The target is an RNA polymerase sigma factor from Paenibacillus, one of the proteins that direct bacterial RNA polymerase to promoters. The site is a largely helical surface toward its C-terminus, where hydrophobic and charged side chains lie beside a short loop. Every structure and change in binding described here is a computed prediction, not a measurement.

Target sequence: MEQWFYFIRSPLDDLDETIQELVYRSFYQFVYRDINFMVRDHALTEDIIQDAFMKAITKGPKMQTDTNIPAWIKLITRNTALDYLRKLKRDRQIFAEPFVNISDMALDEVSVASMVESKERDEMLHQAIDELKSEYRTILLLFYMEGKSYREICRELNMTESVLTQRLARARKKLLQHFLRKWTDDNE

Starting minibinder, 88 residues: GKSVAEQLEEVLERAQKAAAEALKNGEEIPDAEIELIVLVLAMLDRGPSEELAQKFKEALEKLEKGEFTQEDAEKLKEDAMKEIRKSS

Here is the predicted structure of the unmutated complex.
């Protein structure tokens, strides 16, 4: 087990510079995959991780001694990502006008269809994920990437199991529809 | 296609084509089929073990033959979640 989690409990200023760098790099590697899955933008992922790290070091010395530190770090980071996505959702209403959607449907779908190879499936999946609402990406992350139960997800996202079941089913359906879109276009 | 990974890719492609054709014809895809395909895609993005890849292949072959049951789905999902938790 890596010991870097326990340095989050110490005031960071009490650690020498080498340990501070190790803690940040370890934090970064620990959360990067999940956050990038949610936002699908490397630069935004970097910003979120930096902001989440600052929150973690500020709150870490004050956490209870029985805290599950890895789970706590993921929670802080995920909440930070959700805050960023909520801001982007409001701004995206302006930038996601029909012109952008028409371009993505008509041109990129045809172009992507010509690039279908076994190695390119992962790129198609990532593109399909990018087209999902952030709520759907978050639910898919918690369920498929983190393996959380329905109860755990409901608690984290403050929703009922009935609502979660419906949204997860819809998230799966949307993901598959986006992923399979090129097959329905006949590659003309 | 001689490796398990190549065989899985071939069966998955057939399942994807069938699902795409159903969508093109305005047909609904059964929820269990959607769930299986999405599970396989999500785990392929992670790089599944050879053992899990074999189970995915067998599940998709059962689906193709109309033999995929809810019991099969629960077992496969359980195996996939174990692998996810080990690498988390």
């Amino acid at each position: 087990m890596e010991q870097w989690f326990y340095f989050i409990r110490s005031p960071l200023d009490d650690l020498d510079e080498t340990i501070q760098e190790l803690v940040y790099r370890s934090f970064y590697q620990f959360v990067y995959r999940d956050i990038n899955f949610m936002v699908r933008d490397h630069a935004l992922t970097e910003d979120i991780i930096q902001d989440a790290f600052m929150k973690a070091i500020t709150k870490g010395p004050k956490m209870q001694t029985d805290t599950n530190i890895p789970a706590w770090i993921k929670l802080i980071t995920r909440n930070t990502a959700l805050d960023y996505l909520r801001k982007l959702k409001r701004d995206r209403q302006i930038f996601a006008e029909p012109f952008v959607n028409i371009s993505d449907m008509a041109l990129d779908e045809v172009s992507v269809a010509s690039m279908v190879e076994s190695k390119e499936r992962d790129e198609m999946l990532h593109q399909a994920i990018d087209e999902l609402k952030s709520e759907y990406r978050t639910i898919l992350l918690l369920f498929y990437m983190e393996g959380k139960s329905y109860r755990e997800i409901c608690r984290e996202l403050n929703m009922t199991e009935s609502v979660l079941t419906q949204r997860l089913a819809r998230a799966r359906k949307k993901l598959l529809q986006h992923f399979l879109r090129k097959w329905t276009d006949d590659n003309e | 296609g001689k490796s398990v990974a190549e065989q899985l890719e071939e069966v998955l492609e057939r399942a994807q084509k069938a699902a795409a054709e159903a969508l093109k014809n305005g047909e609904e895809i059964p929820d269990a089929e959607i769930e299986l395909i999405v599970l396989v895609l999500a785990m392929l993005d992670r790089g599944p073990s050879e053992e899990l890849a074999q189970k995915f292949k067998e599940a998709l072959e059962k689906l193709e033959k109309g033999e995929f049951t809810q019991e099969d789905a629960e077992k496969l999902k359980e195996d996939a979640m174990k692998e996810i938790r080990k690498s988390s």

The binder's second helix lies across target Arg121, Tyr144, Arg172 and Leu176, flanked by its first and fourth helices. Each variant is made from, and compared with, the best design so far, called the parent.

In the computational screen, glutamate 35 to tryptophan is predicted to weaken binding sharply. Binder Glu35, on the second helix, rests against target Arg172 and forms a salt bridge with it. The variant has no reliable pose, so it is only an inference that this parent cannot afford to trade the charge for so large a ring.

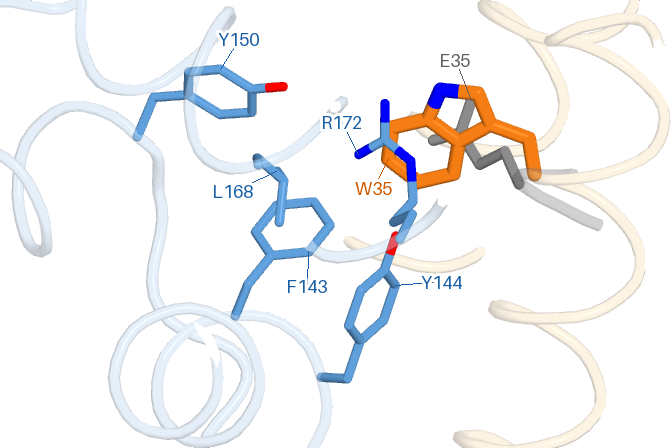
Glutamate 35 to tryptophan, with the old side chain in gray, the new in orange, and target residues, including Tyr144 and Arg172, in blue. The close-ups each come from a single predicted structure, whose polar contacts are dashed; only those that persist from model to model count as bonds in the text.

Think of glutamate 35 to leucine with isoleucine 84 to histidine as a large predicted downgrade. Leucine cannot make the bridge to target Arg172, and histidine puts a polar ring where the fourth helix meets target Tyr144. The binder cannot be placed with confidence, and either mutation could be responsible.

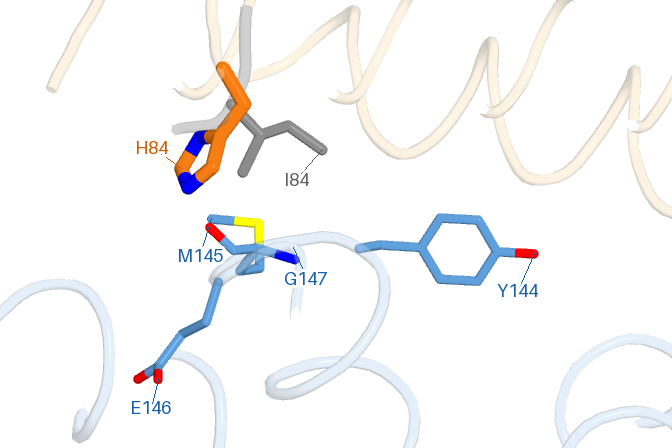
Isoleucine 84 to histidine, overlaid on the parent's pose beside target Tyr144, Met145, Glu146 and Gly147.

When arginine 46 to tryptophan is evaluated, the result is a much looser predicted binder. Arg46, on the binder's second helix, hydrogen-bonds to the backbone of target Met145. A bulky ring may fit poorly in place of a flexible, positive side chain, though no dependable pose confirms this.

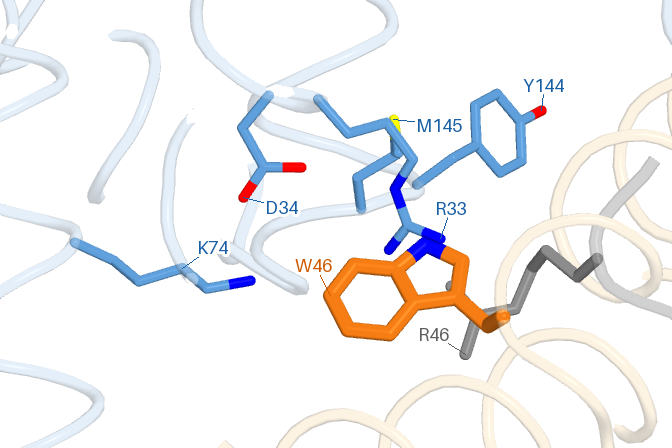
Arginine 46 to tryptophan, with target Arg33, Asp34, Tyr144 and Met145.

With lysine 77 to glutamate included, the binder is expected to outbind the parent by a wide margin. Both side chains reach from the fourth helix to target Phe143, but glutamate adds a salt bridge to target Arg172. The pose shifts, and binder Val38 gains contact with target Leu175. Replacing a positive charge near the arginine with a negative one plausibly explains the gain. This variant becomes the parent.

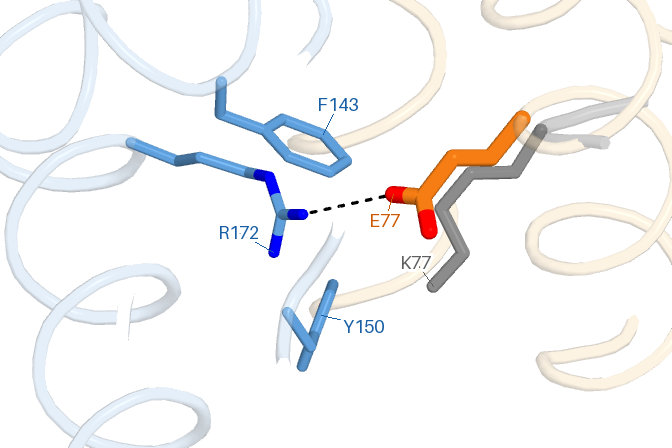
Lysine 77 to glutamate in the new pose, with target Phe143, Tyr150 and Arg172.

For methionine 81 to valine, the prediction is weakened binding. This fourth-helix position still touches target Phe143 and Gly147. Nearby, binder Ile84 settles against target Met145, Glu146 and Gly147, while binder Arg85 loses its packing against Gly147. The contacts give no clear cause, though short, branched valine generally suits a helix less well than methionine.

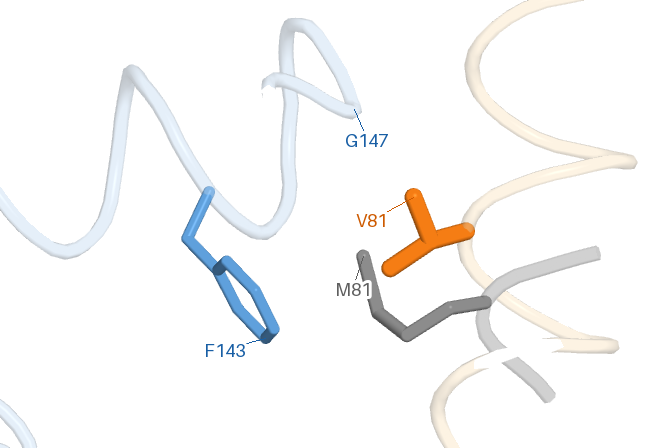
Methionine 81 to valine, with target Phe143 and Gly147.

In the screen, glutamate 10 to leucine is predicted to leave binding essentially unchanged. Neither side chain at this first-helix position keeps contact with the target, which probably explains the indifference. The parent retains glutamate.

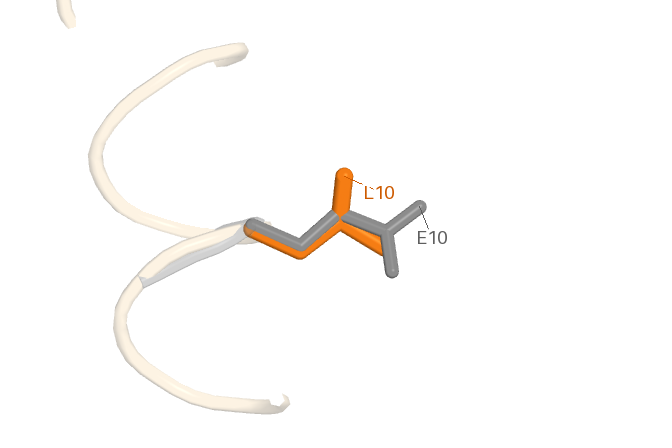
Glutamate 10 to leucine, with no target residue near enough to draw.

Arginine 46 to proline amounts to a large predicted downgrade. The hydrogen bond to target Met145 disappears, and no lasting contact replaces it. Proline lacks arginine's reach and charge, and it may also distort the end of the second helix.

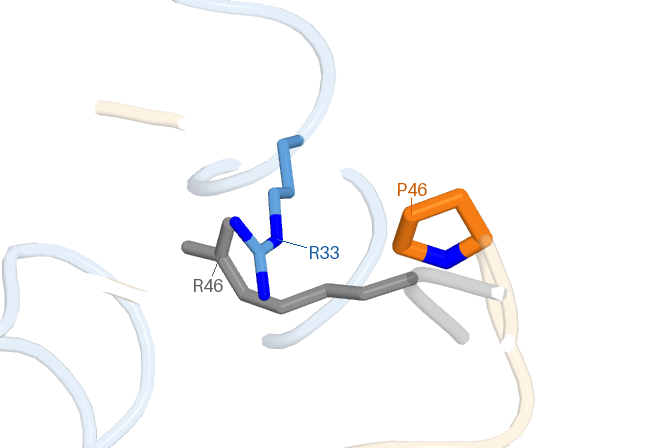
Arginine 46 to proline in the variant's pose, with target Arg33.

Isoleucine 34 to phenylalanine and isoleucine 84 to leucine are evaluated together, and the modelled binder is far looser than the parent. Binder Ile34, on the second helix, nestles among target Arg172, Lys173 and Leu176, whereas binder Ile84 only grazes target Tyr144, Met145 and Gly147. A ring might crowd the first site, but the variant yields no trustworthy pose and the two effects cannot be separated.

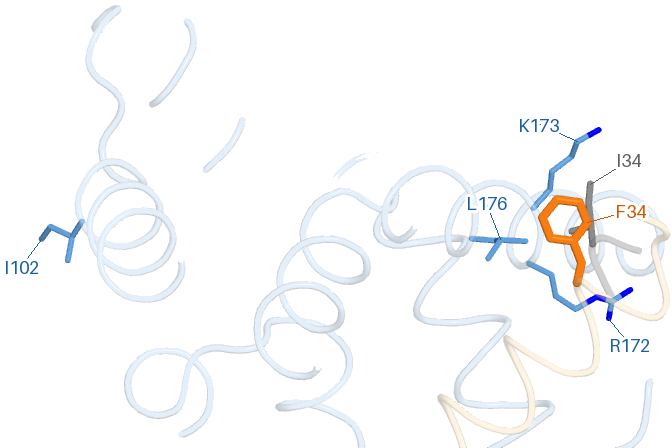
Isoleucine 34 to phenylalanine, with target Arg172, Lys173 and Leu176.

As long as it carries glutamate 35 to tyrosine and serine 88 to asparagine, the binder is expected to outbind the parent. Tyr35 gives up the salt bridge but still lies against target Arg172, as aromatic rings often do with arginine. At the binder's tail, Ser88 only brushes target Glu146, while the longer Asn88 hydrogen-bonds to the backbone of Met145 and Glu146.

The pose also shifts. Binder Glu13 meets target Trp183, binder Asp45 hydrogen-bonds to target His126, and binder Ile84 meets target Gly147. Binder Val38 leaves target Leu175, and binder Glu77 loses its bridge to Arg172, so neither bridge to that arginine is indispensable. The credit cannot be divided, and both mutations pass into the new parent.

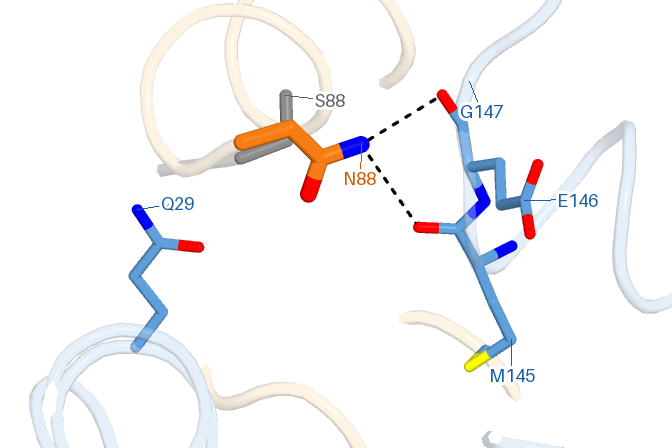
Serine 88 to asparagine in the new pose, with target Met145, Glu146 and Gly147.

For glutamate 77 to glutamine with arginine 85 to leucine, the computed verdict is greatly weakened binding. In the parent's fourth helix, Glu77 touches target Phe143 and Arg85 hydrogen-bonds to the backbone of target Gly147. Losing either the negative charge or the hydrogen-bond donor could matter, but the variant's placement is too uncertain to say.

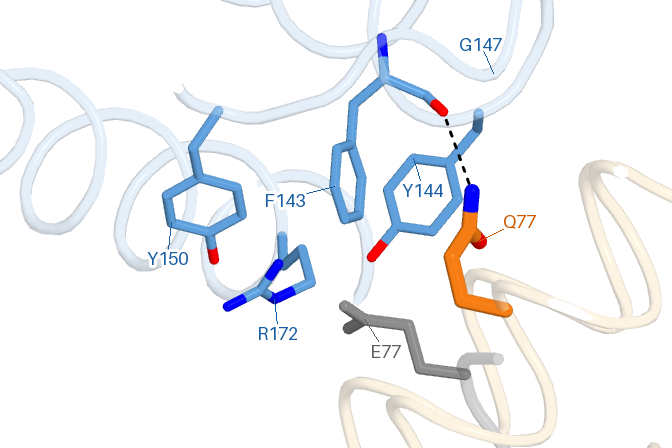
Glutamate 77 to glutamine, with target Phe143, Tyr150 and Arg172.

In the screen, aspartate 45 to arginine with glycine 47 to tyrosine is predicted to weaken binding. Binder Asp45, on the second helix, sits near the like charge of target Asp122, yet it also touches target Leu125 and hydrogen-bonds to His126. Arg45 leaves these for target Met145, while loop position 47 holds no steady contact before or after. The shifted pose restores the bridge from binder Glu77 to Arg172 but loses first-helix contacts with target Phe179 and Trp183. Relief of the repulsion apparently does not offset these losses, and replacing a flexible glycine may add a cost.

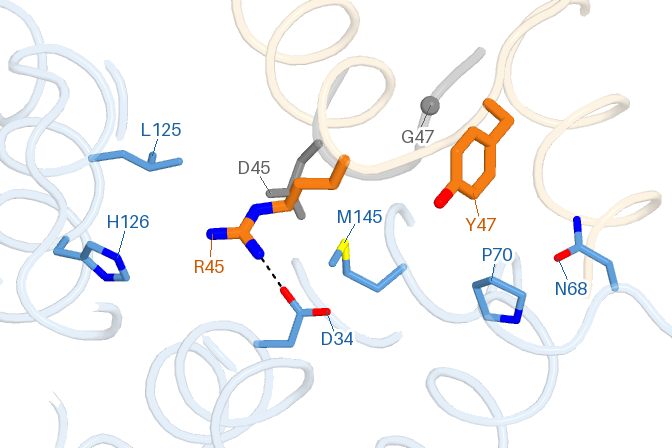
Aspartate 45 to arginine and glycine 47 to tyrosine in the variant's pose, with target Leu125, His126 and Met145.

Think of leucine 41 to isoleucine with proline 48 to isoleucine as a severe downgrade in predicted binding. On the second helix, Leu41 spans target Arg121, Leu125 and Phe179, while Ile41 reaches only Leu125. The pose moves, and binder Asp45 loses its bond to target His126. Branching closer to the backbone may spoil the fit. Position 48 has no persistent target contact in either form, but losing proline could reshape its loop.

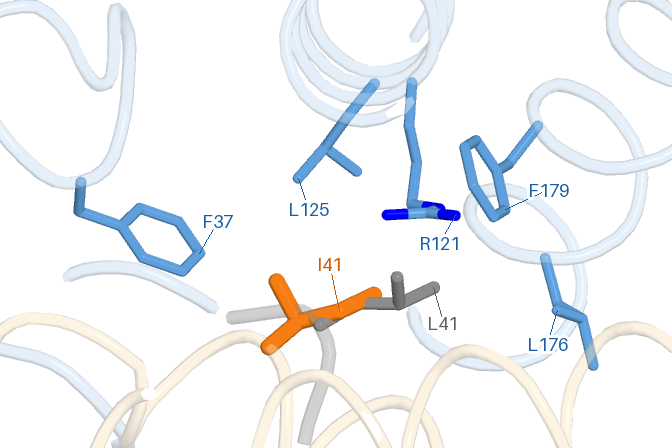
Leucine 41 to isoleucine, with target Arg121, Leu125 and Phe179.

Evaluating glutamate 6 to tryptophan gives a looser predicted binder. Neither first-helix residue engages the target steadily, yet the pose changes. Binder Leu12, Ala20 and Leu23 gain contacts with target Arg121, Trp183 and Thr184, respectively, while binder Glu13, Gln16 and Leu41 lose theirs with Trp183, Phe179 and Arg121. No contact at position 6 explains the movement.

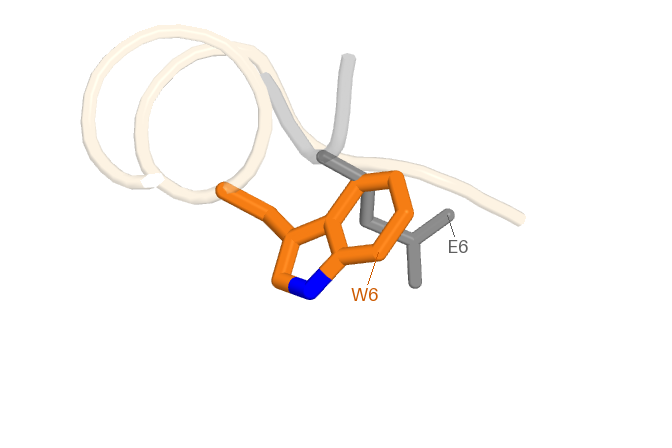
Glutamate 6 to tryptophan, with no target residue within drawing range.

With glutamate 28 to tryptophan included, the binder is expected to fall far short of the parent. Glu28, in a binder loop, forms a salt bridge with target Lys173, whereas tryptophan finds no stable partner. The charge pair probably secures this edge of the interface.

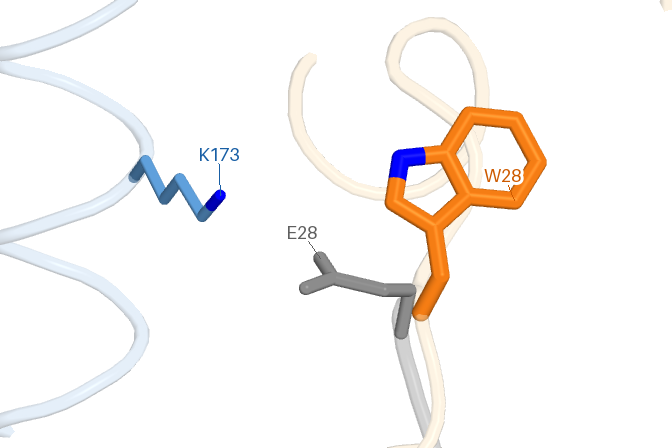
Glutamate 28 to tryptophan, with target Lys173.

For alanine 42 to phenylalanine, the prediction is improved binding. Ala42, on the binder's second helix, touches only target Tyr144. Phenylalanine keeps that contact and extends to target Ile129, Leu140 and Leu175, apparently filling a hydrophobic pocket that a methyl group leaves open. This variant becomes the parent.

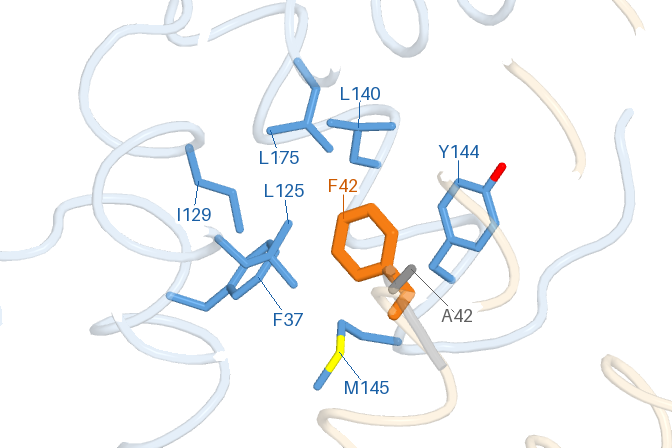
Alanine 42 to phenylalanine, with target Ile129, Leu140, Tyr144 and Leu175.

In the screen, arginine 46 to lysine is predicted to leave binding about the same. Lysine loses the backbone hydrogen bond and only skims target Tyr144 and Met145, while binder Met81 gains contact with Tyr144. Set beside tryptophan and proline, this suggests that a long, flexible, positive side chain matters more than the bond itself. The parent keeps arginine.

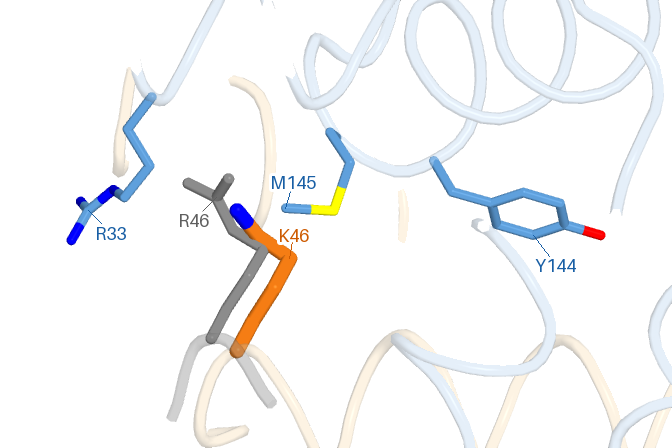
Arginine 46 to lysine, with target Arg33, Tyr144 and Met145.

Leucine 44 to lysine amounts to a predicted downgrade. This second-helix position trades packing against target Arg121 for a salt bridge with target Asp122. Binder Tyr35 and Glu77 gain hydrogen bonds to target Arg172 and Tyr144, respectively, but binder Leu41 parts from Arg121, Phe42 from Ile129 and Asp45 from Asp122. The new polar contacts seem not to repay the lost packing.

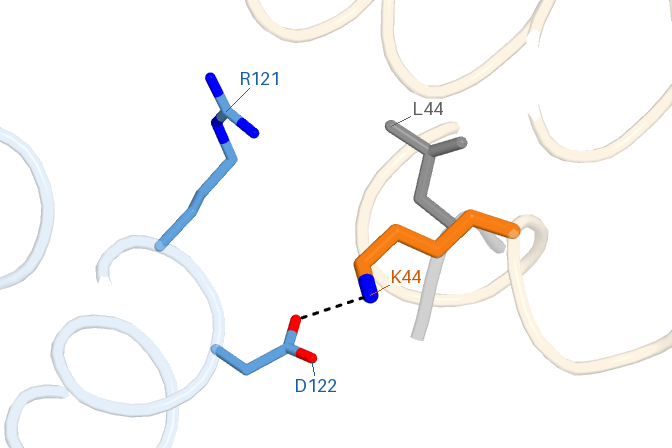
Leucine 44 to lysine, with target Arg121 and Asp122.

The best design of the series carries glutamate 35 to tyrosine, alanine 42 to phenylalanine, lysine 77 to glutamate and serine 88 to asparagine. It is predicted to bind far better than the start, with a confidently modelled interface.

Final sequence: GKSVAEQLEEVLERAQKAAAEALKNGEEIPDAEIYLIVLVLFMLDRGPSEELAQKFKEALEKLEKGEFTQEDAEKLEEDAMKEIRKSN

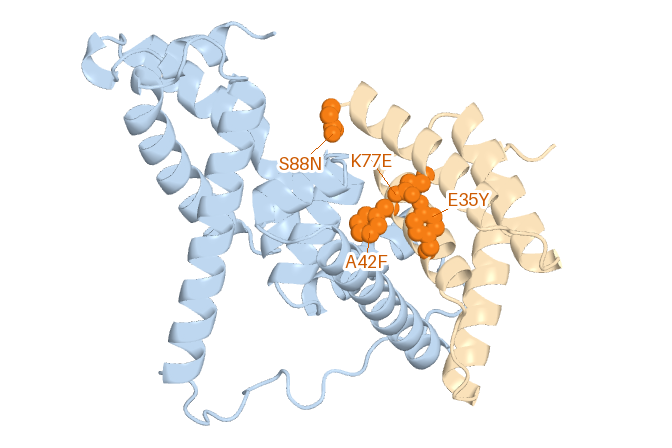
The final complex, with the target in pale blue, the binder in pale orange and the side chains that differ from the start as orange spheres.

The predictions favor a hydrophobic face on the binder's second helix: Ile34 against target Leu176, Leu41 across Leu125 and Phe179, Phe42 in the pocket beside Tyr144, and Leu44 against Arg121. Around this core they favor acidic binder residues at 28 and 77, near target Lys173 and Arg172, and a flexible positive residue at 46. Binder Tyr35 against Arg172, Asp45 bonded to His126, and the donors Arg85 and Asn88 along the target backbone from Met145 to Gly147 complete the pattern, although these, like Ile34 and Leu41, are judged from paired mutations. The predictions disfavor tryptophan at binder positions 6, 28, 35 and 46, proline at 46, valine at 81, and lysine at 77 or at 44, where even a new salt bridge appears not to make up for lost packing.